# Mutating a minibinder against UPF0102 protein COT97_00135

This site on UPF0102 protein COT97_00135, from Candidatus Falkowbacteria, poses a mixed chemical problem. A helix and a neighboring strand present hydrophobic side chains among charged and polar ones, along with backbone groups available for hydrogen bonding. A binder has to cover the greasy patches while accommodating the charges around them. Every structure and binding outcome here is a computational prediction, not a measurement.

Target sequence, possibly a single domain: MSNIKKKIGNWGEENAARFLINRGYAIVQKNYHSRYGEIDIICTKDDELIFVEVKTRRQGGLGSGEESVDYKKRQKIRLTIEDYLQKHETKGFPQFDVIVIELNGVKQKINHYRSVEI

Starting minibinder: MEEVLEKAEEFLREFEGEDKEEALREFKEEVAGLEPVEMNFEEADGYYKLWIYFPESDEYFLLTKPVQ

Backbone model:
């Protein structure tokens, strides 16, 4: 079970990265880790520096509506972004996005939520 | 959109590793006139990946098939 969830997550992150590249984003880094948490994808497009959380789930699965991020998760993401910004000279305006990949057999729907508040 | 996605599943199922550019061109012609779509067909990470964008609804789909 946990091994399958890890494989699904890795598959989702790889496809999210390909999605972003195909939409004109440049990948800066994947799987950024700080002492506070992790960011799945960091990318740029135009004047934006975008930090991306990727979620993969089955269509119609249990836990629908689990899109709300609890307070502690939001805080960890915010602190990790701040950690990145302190350690790197950046040229874009920071933005947080969420990509949700819904699996249905061989078909995957890509939902890209831009500028999510954290 | 459902009709394009159904045809895309069939297209990918029937694709046997021939010329991807020609195969995609023929598929685009088959679905031409149903609705505006943008497509990219690539081989990555051991999979054939068909990306489909529906500009009228702003929806993105990915369909995959192992290269083997």
């Amino acid at each position: 079970m946990s091994n399958i969830k890890k494989k699904i997550g890795n598959w989702g992150e790889e496809n999210a990265a390909r999605f972003l590249i195909n939409r004109g984003y440049a990948i800066v880094q994947k799987n950024y880790h700080s002492r506070y948490g992790e960011i799945d994808i960091i990318c740029t497009k135009d004047d934006e520096l975008i930090f991306v959380e990727v979620k993969t789930r089955r269509q119609g699965g249990l836990g629908s509506g689990e899109e709300s991020v609890d307070y502690k998760k939001r805080q960890k993401i915010r602190l990790t972004i701040e950690d990145y910004l302190q350690k790197h000279e950046t040229k874009g305006f920071p933005q947080f996005d969420v990509i949700v990949i819904e699996l249905n057999g061989v078909k995957q729907k890509i939902n890209h939520y831009r500028s999510v508040e954290i | 959109m459902e009709e394009v996605l159904e045809k895309a599943e069939e297209f990918l199922r029937e694709f046997e590793g021939e010329d991807k550019e020609e195969a995609l061109r023929e598929f685009k012609e088959e679905v031409a006139g149903l609705e505006p779509v943008e497509m990219n067909f690539e081989e990555a990470d051991g999979y054939y990946k068909l990306w489909i964008y529906f500009p009228e609804s702003d929806e993105y789909f990915l369909l995959t098939k192992p290269v083997q």

The binder's third strand pairs with the target's strand, through backbone hydrogen bonds from binder Y60, L62 and T64 to target I110, Q108 and V106, respectively. Its first two strands face the target helix, where binder W51 lies against target N15, R18, F19 and I110, and binder K49 hydrogen-bonds to N15.

Each candidate carries one binder mutation and is compared with the best design so far.

## E59->D

Binder E59, on the third strand, rests against target K109 and forms a salt bridge with it. Shortening it to aspartate leaves predicted binding about the same. The salt bridge survives without the packing, suggesting that the extra methylene contributes little. E59 stays.

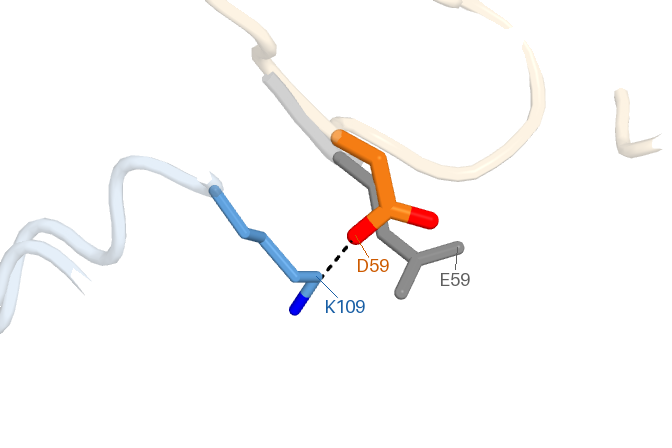
E59->D beside target K109, with the old side chain gray, the new one orange and target residues blue. These views use one predicted model apiece and draw its polar contacts as dashes; the text counts only contacts that most of the models share.

## Y47->H

On the second strand, binder Y47 lies against target W11. Histidine here is predicted to boost binding. The smaller ring still meets W11, and binder E42 gains a hydrogen bond to target N22, so the binder may settle differently along the helix, though the contacts give no clear cause. This becomes the best design so far.

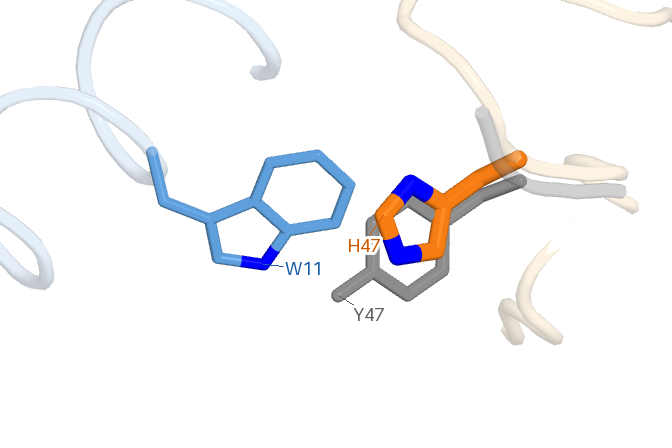
Y47->H with target W11.

## Y60->I

Binder Y60, on the third strand, covers target F19, R23 and I110, hydrogen-bonding to R23 as well as the I110 backbone. Isoleucine is predicted to diminish binding sharply. The model cannot place this candidate reliably, perhaps because a short, branched side chain cannot span the patch as a ring does. Y60 is retained.

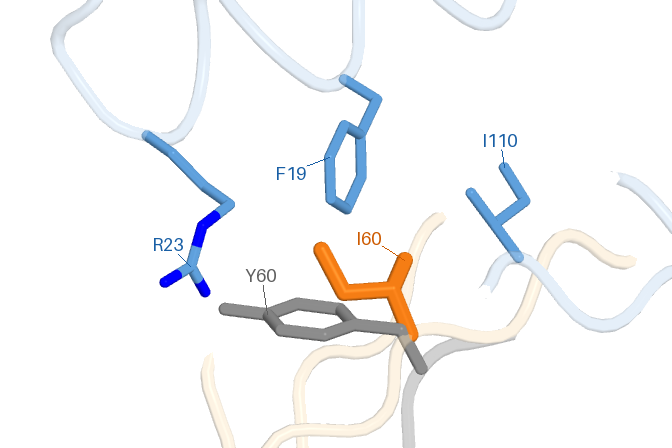
Y60->I near target F19, R23 and I110.

## Y60->W

The next candidate gives the same tyrosine's place over target F19, R23 and I110 to tryptophan. Predicted binding hardly moves. The indole covers the same residues and preserves the backbone pairing, but lacks the hydrogen bond to R23. Aromatic coverage therefore seems more important than the hydroxyl. Tyrosine stays.

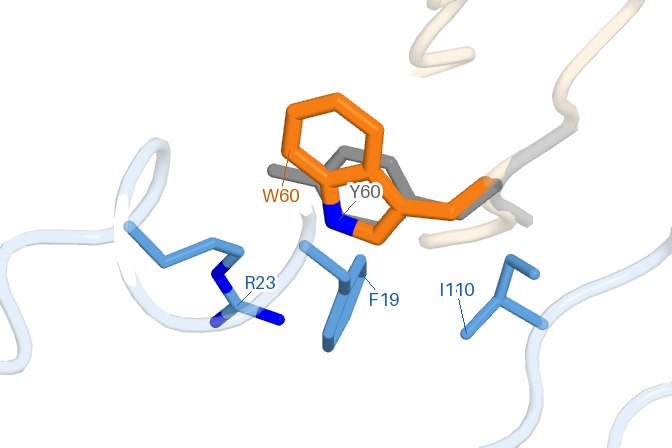
Y60->W with target F19, R23 and I110.

## L62->I

Binder L62, midway along the third strand, touches target N15 and Q108 and pairs with the Q108 backbone. Its isomer isoleucine is predicted to diminish binding greatly, and is discarded.

The backbone bond persists, but the side chain trades Q108 for I110. Binder W51 loses target I110, Y60 no longer lies against R23, and E42 loses its bond to N22. Moving the branch point apparently disturbs the surrounding fit.

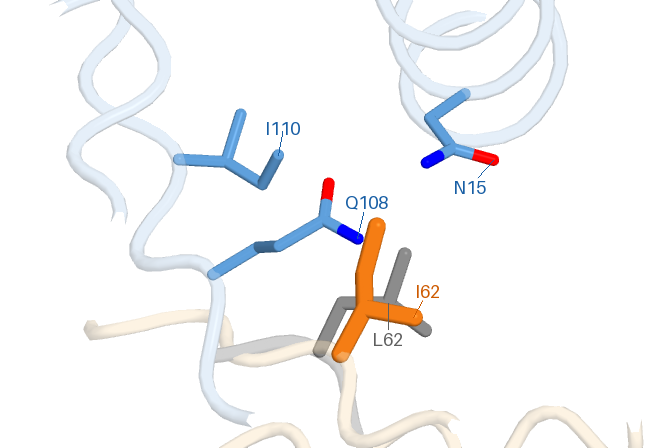
L62->I among target N15, Q108 and I110.

## E42->R

From the first strand, binder E42 makes a salt bridge with target R18 and a hydrogen bond to N22. Reversing its charge has little effect on predicted binding.

Arginine puts a like charge near R18, but binder D45, W51 and T64 gain contacts with target W11, N15 and V106, respectively, and D45 no longer sits close to the negative E14. These shifts may compensate, or the salt bridge may be worth little. E42 remains.

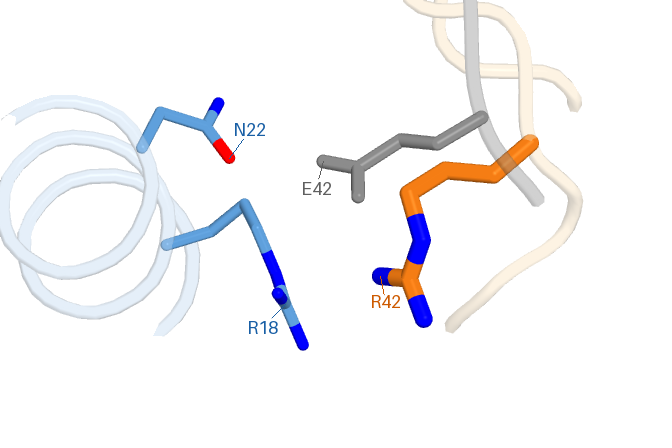
E42->R near target R18 and N22.

## E59->Q

Glutamine removes the charge that binder E59 offers target K109, while keeping its length. The prediction is essentially unchanged. Q59 lies along the lysine and hydrogen-bonds to it, so a neutral polar partner appears sufficient. The mutation is not carried forward.

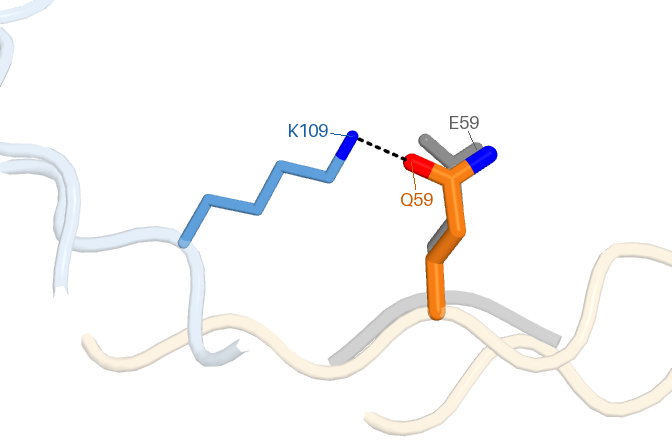
E59->Q beside target K109.

## L62->Q

This mutation puts an amide where binder L62 meets target N15 and Q108. A steep loss of binding is predicted, and no dependable binding arrangement emerges. Although those neighbors are polar, leucine probably fills a sheltered space where an amide would shed water without finding good hydrogen bonds. L62 stays.

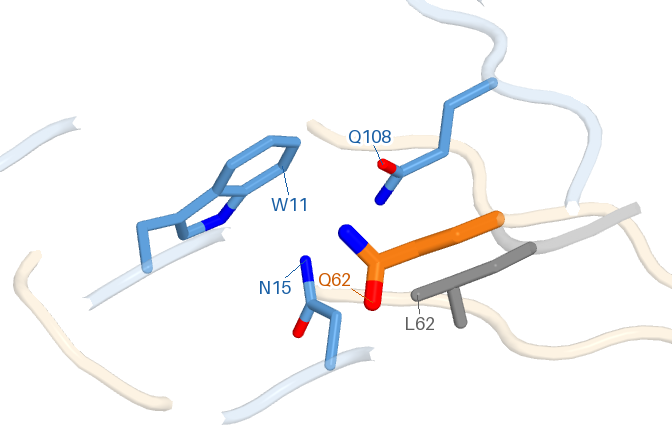
L62->Q near target W11, N15 and Q108.

## F61->Y

In the best design so far, binder F61, on the third strand, leans on target K109. Adding a hydroxyl is predicted neither to boost nor to diminish binding appreciably. Tyrosine makes the same contact, and its hydroxyl apparently finds no partner. Phenylalanine is kept.

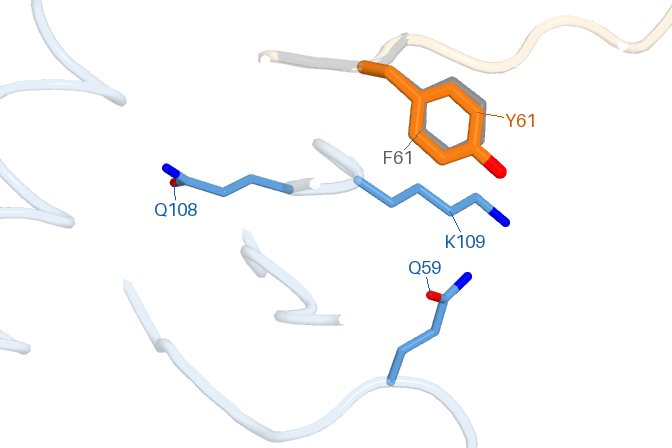
F61->Y with target Q59, Q108 and K109.

## E42->Q

Here the glutamate that engages target R18 and N22 becomes a neutral amide. Modelled binding holds steady. Q42 simply rests against R18, while binder W51 gains target N15 and binder T64 bonds to the V106 backbone. Together with the arginine result, this suggests that charge matters little here. E42 stays.

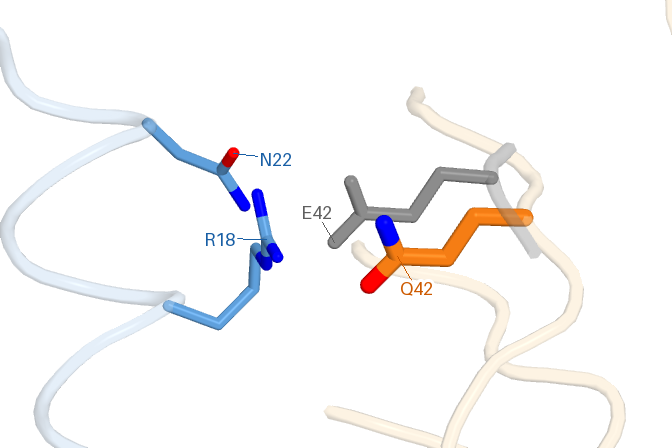
E42->Q beside target R18 and N22.

## E9->R

Binder E9 reaches from the first helix to touch target V106 and K107, forming a salt bridge with the lysine. Arginine is predicted to diminish binding drastically, leaving the binder with no trustworthy placement. Repulsion from K107 is a plausible cause, although added bulk or an effect on the binder's fold could contribute. E9 is retained.

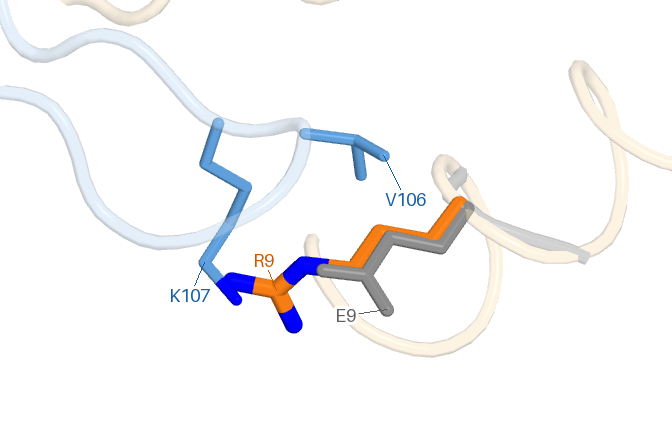
E9->R, overlaid on the earlier design's pose, with target V106 and K107.

## L62->K

Lysine replaces the leucine lying against target N15 and Q108. This candidate is predicted to bind far more weakly, and the way it docks is uncertain. Burying a charge is likely to be costly, particularly on a target face rich in lysine and arginine. The mutation is dropped.

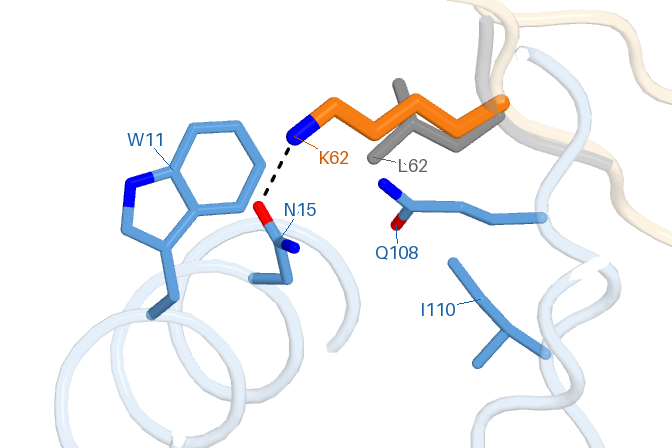
L62->K among target W11, N15, Q108 and I110.

## L62->F

Phenylalanine offers a larger hydrophobic group at leucine's contact with target N15 and Q108. It is predicted to diminish binding severely, so leucine stays.

The ring additionally reaches target W11, I101 and I110, but binder H47 and K49 lose W11, and E42 loses N22. It may crowd out its neighbors. Taken together, the mutations here suggest that the position needs leucine's shape as well as its hydrophobicity.

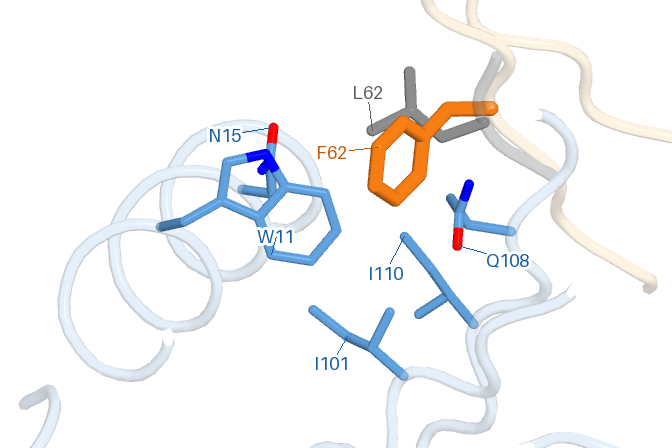
L62->F with target W11, N15, I101, Q108 and I110.

## D45->F

Binder D45 sits in a loop, close to the like charge of target E14. Phenylalanine in its place is predicted to diminish binding. The ring settles against E14, removing the charge conflict, while binder E42 loses its bond to target N22. An acidic neighbor may poorly reward a hydrophobic ring, or aspartate may help shape the loop. D45 is kept.

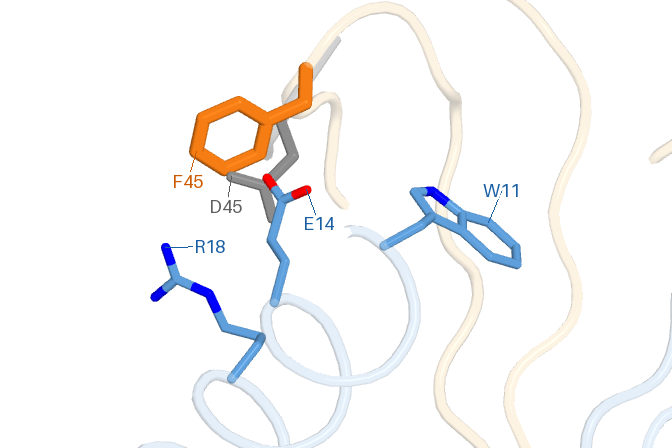
D45->F near target W11, E14 and R18.

## F61->W

This candidate enlarges the ring that binder F61 lays on target K109. The mutation is predicted to boost binding.

Tryptophan extends across target K107, Q108 and K109. Binder T64 regains its backbone bond to V106, though binder L5 loses touch with K107. The broad indole probably covers the lysines' hydrocarbon stems better than phenylalanine or tyrosine does. The best design so far now carries H47 and W61.

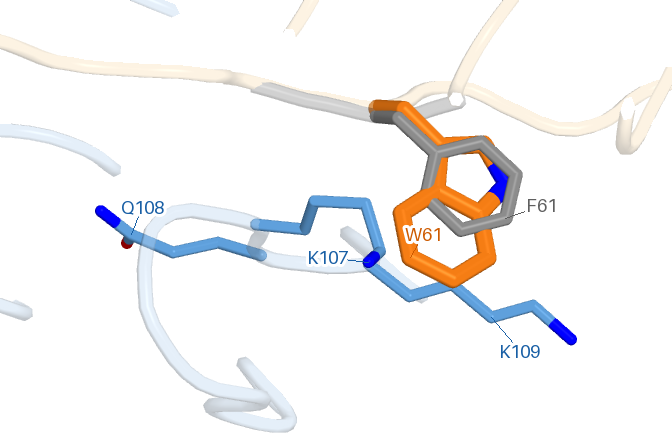
F61->W with target K107, Q108 and K109.

## Y60->L

Leucine takes over from the tyrosine spanning target F19, R23 and I110. Weaker binding is predicted. L60 keeps F19 and I110 but misses R23, and binder T64 loses its backbone bond to V106. As with isoleucine, an aliphatic group seems to cover too little, though the contacts do not explain why leucine suffers less. Y60 remains.

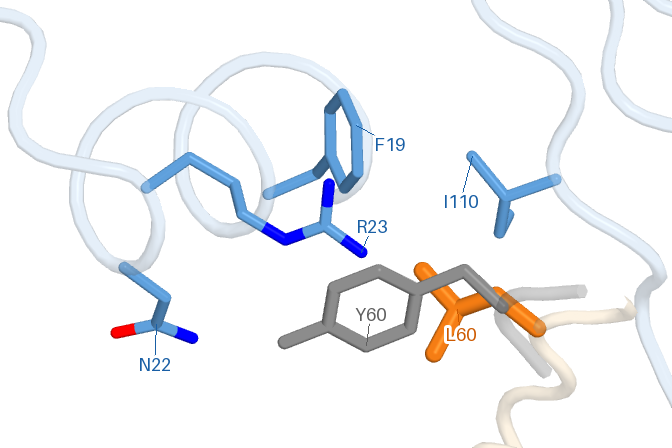
Y60->L near target F19, N22, R23 and I110.

## L63->I

On the third strand, binder L63 touches target K107. Isoleucine makes no appreciable difference to predicted binding. It preserves that contact, suggesting a looser shape requirement than at neighboring position 62. L63 stays.

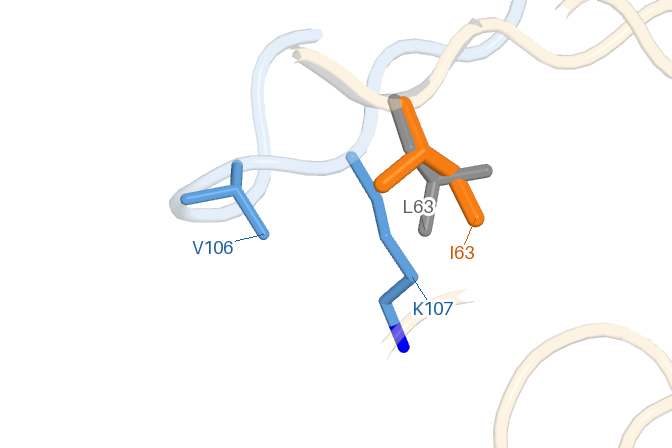
L63->I beside target V106 and K107.

## N40->L

Binder N40, on the first strand, only grazes target N22. With leucine, predicted binding stays level. L40 makes fuller contact with N22, but binder T64 loses its backbone bond to V106, possibly offsetting any gain. The mutation is not adopted.

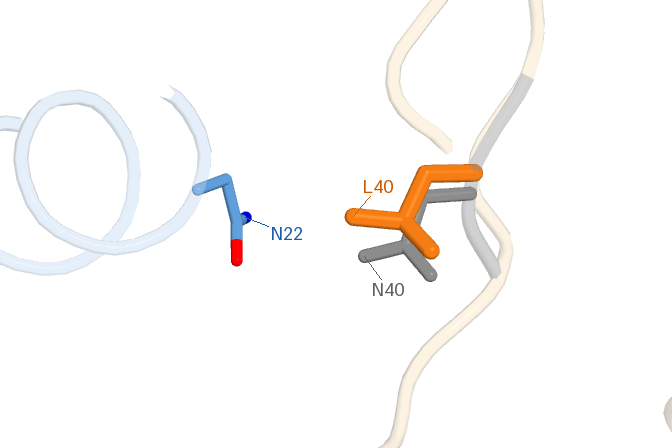
N40->L with target N22.

## The resulting design

The best design overall carries Y47->H/F61->W. It is predicted to bind far better than the starting minibinder, and its interface is modelled with confidence.

Final sequence: MEEVLEKAEEFLREFEGEDKEEALREFKEEVAGLEPVEMNFEEADGHYKLWIYFPESDEYWLLTKPVQ

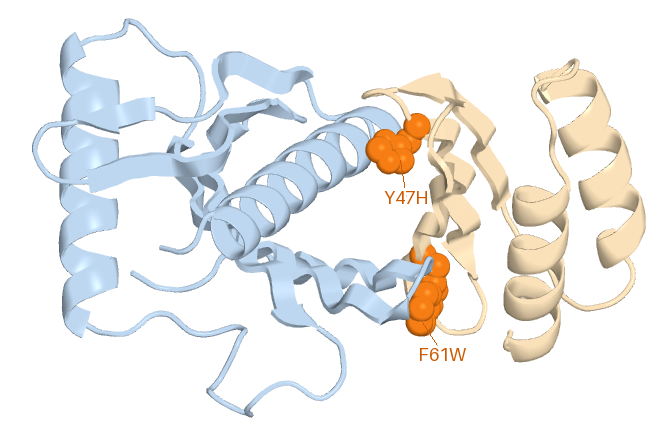
The final complex, with the target pale blue, the binder pale orange and the side chains that differ from the start as orange spheres.

## What this target wants

The predictions favor a binder strand paired with the target backbone from V106 to I110, carrying closely fitted side chains. Binder position 62 prefers leucine against target N15 and Q108. Position 60 needs a large aromatic, tyrosine or tryptophan, across target F19, R23 and I110, and position 61 does best with tryptophan over target K107 to K109.

Along the target helix, histidine is favored over tyrosine at binder position 47, beside target W11. Binder K49 and W51 also contact this helix, but were never varied. Binder E9 is worth keeping opposite target K107, whereas the salt bridges from positions 42 and 59 appear dispensable, and positions 40 and 63 accept the substitutions tried.

The models argue against polar, charged, bulkier or differently branched residues at binder position 62, aliphatic residues at 60, arginine at 9 and phenylalanine at 45. Extra contacts appear to help only when the neighboring side chains can keep their fit.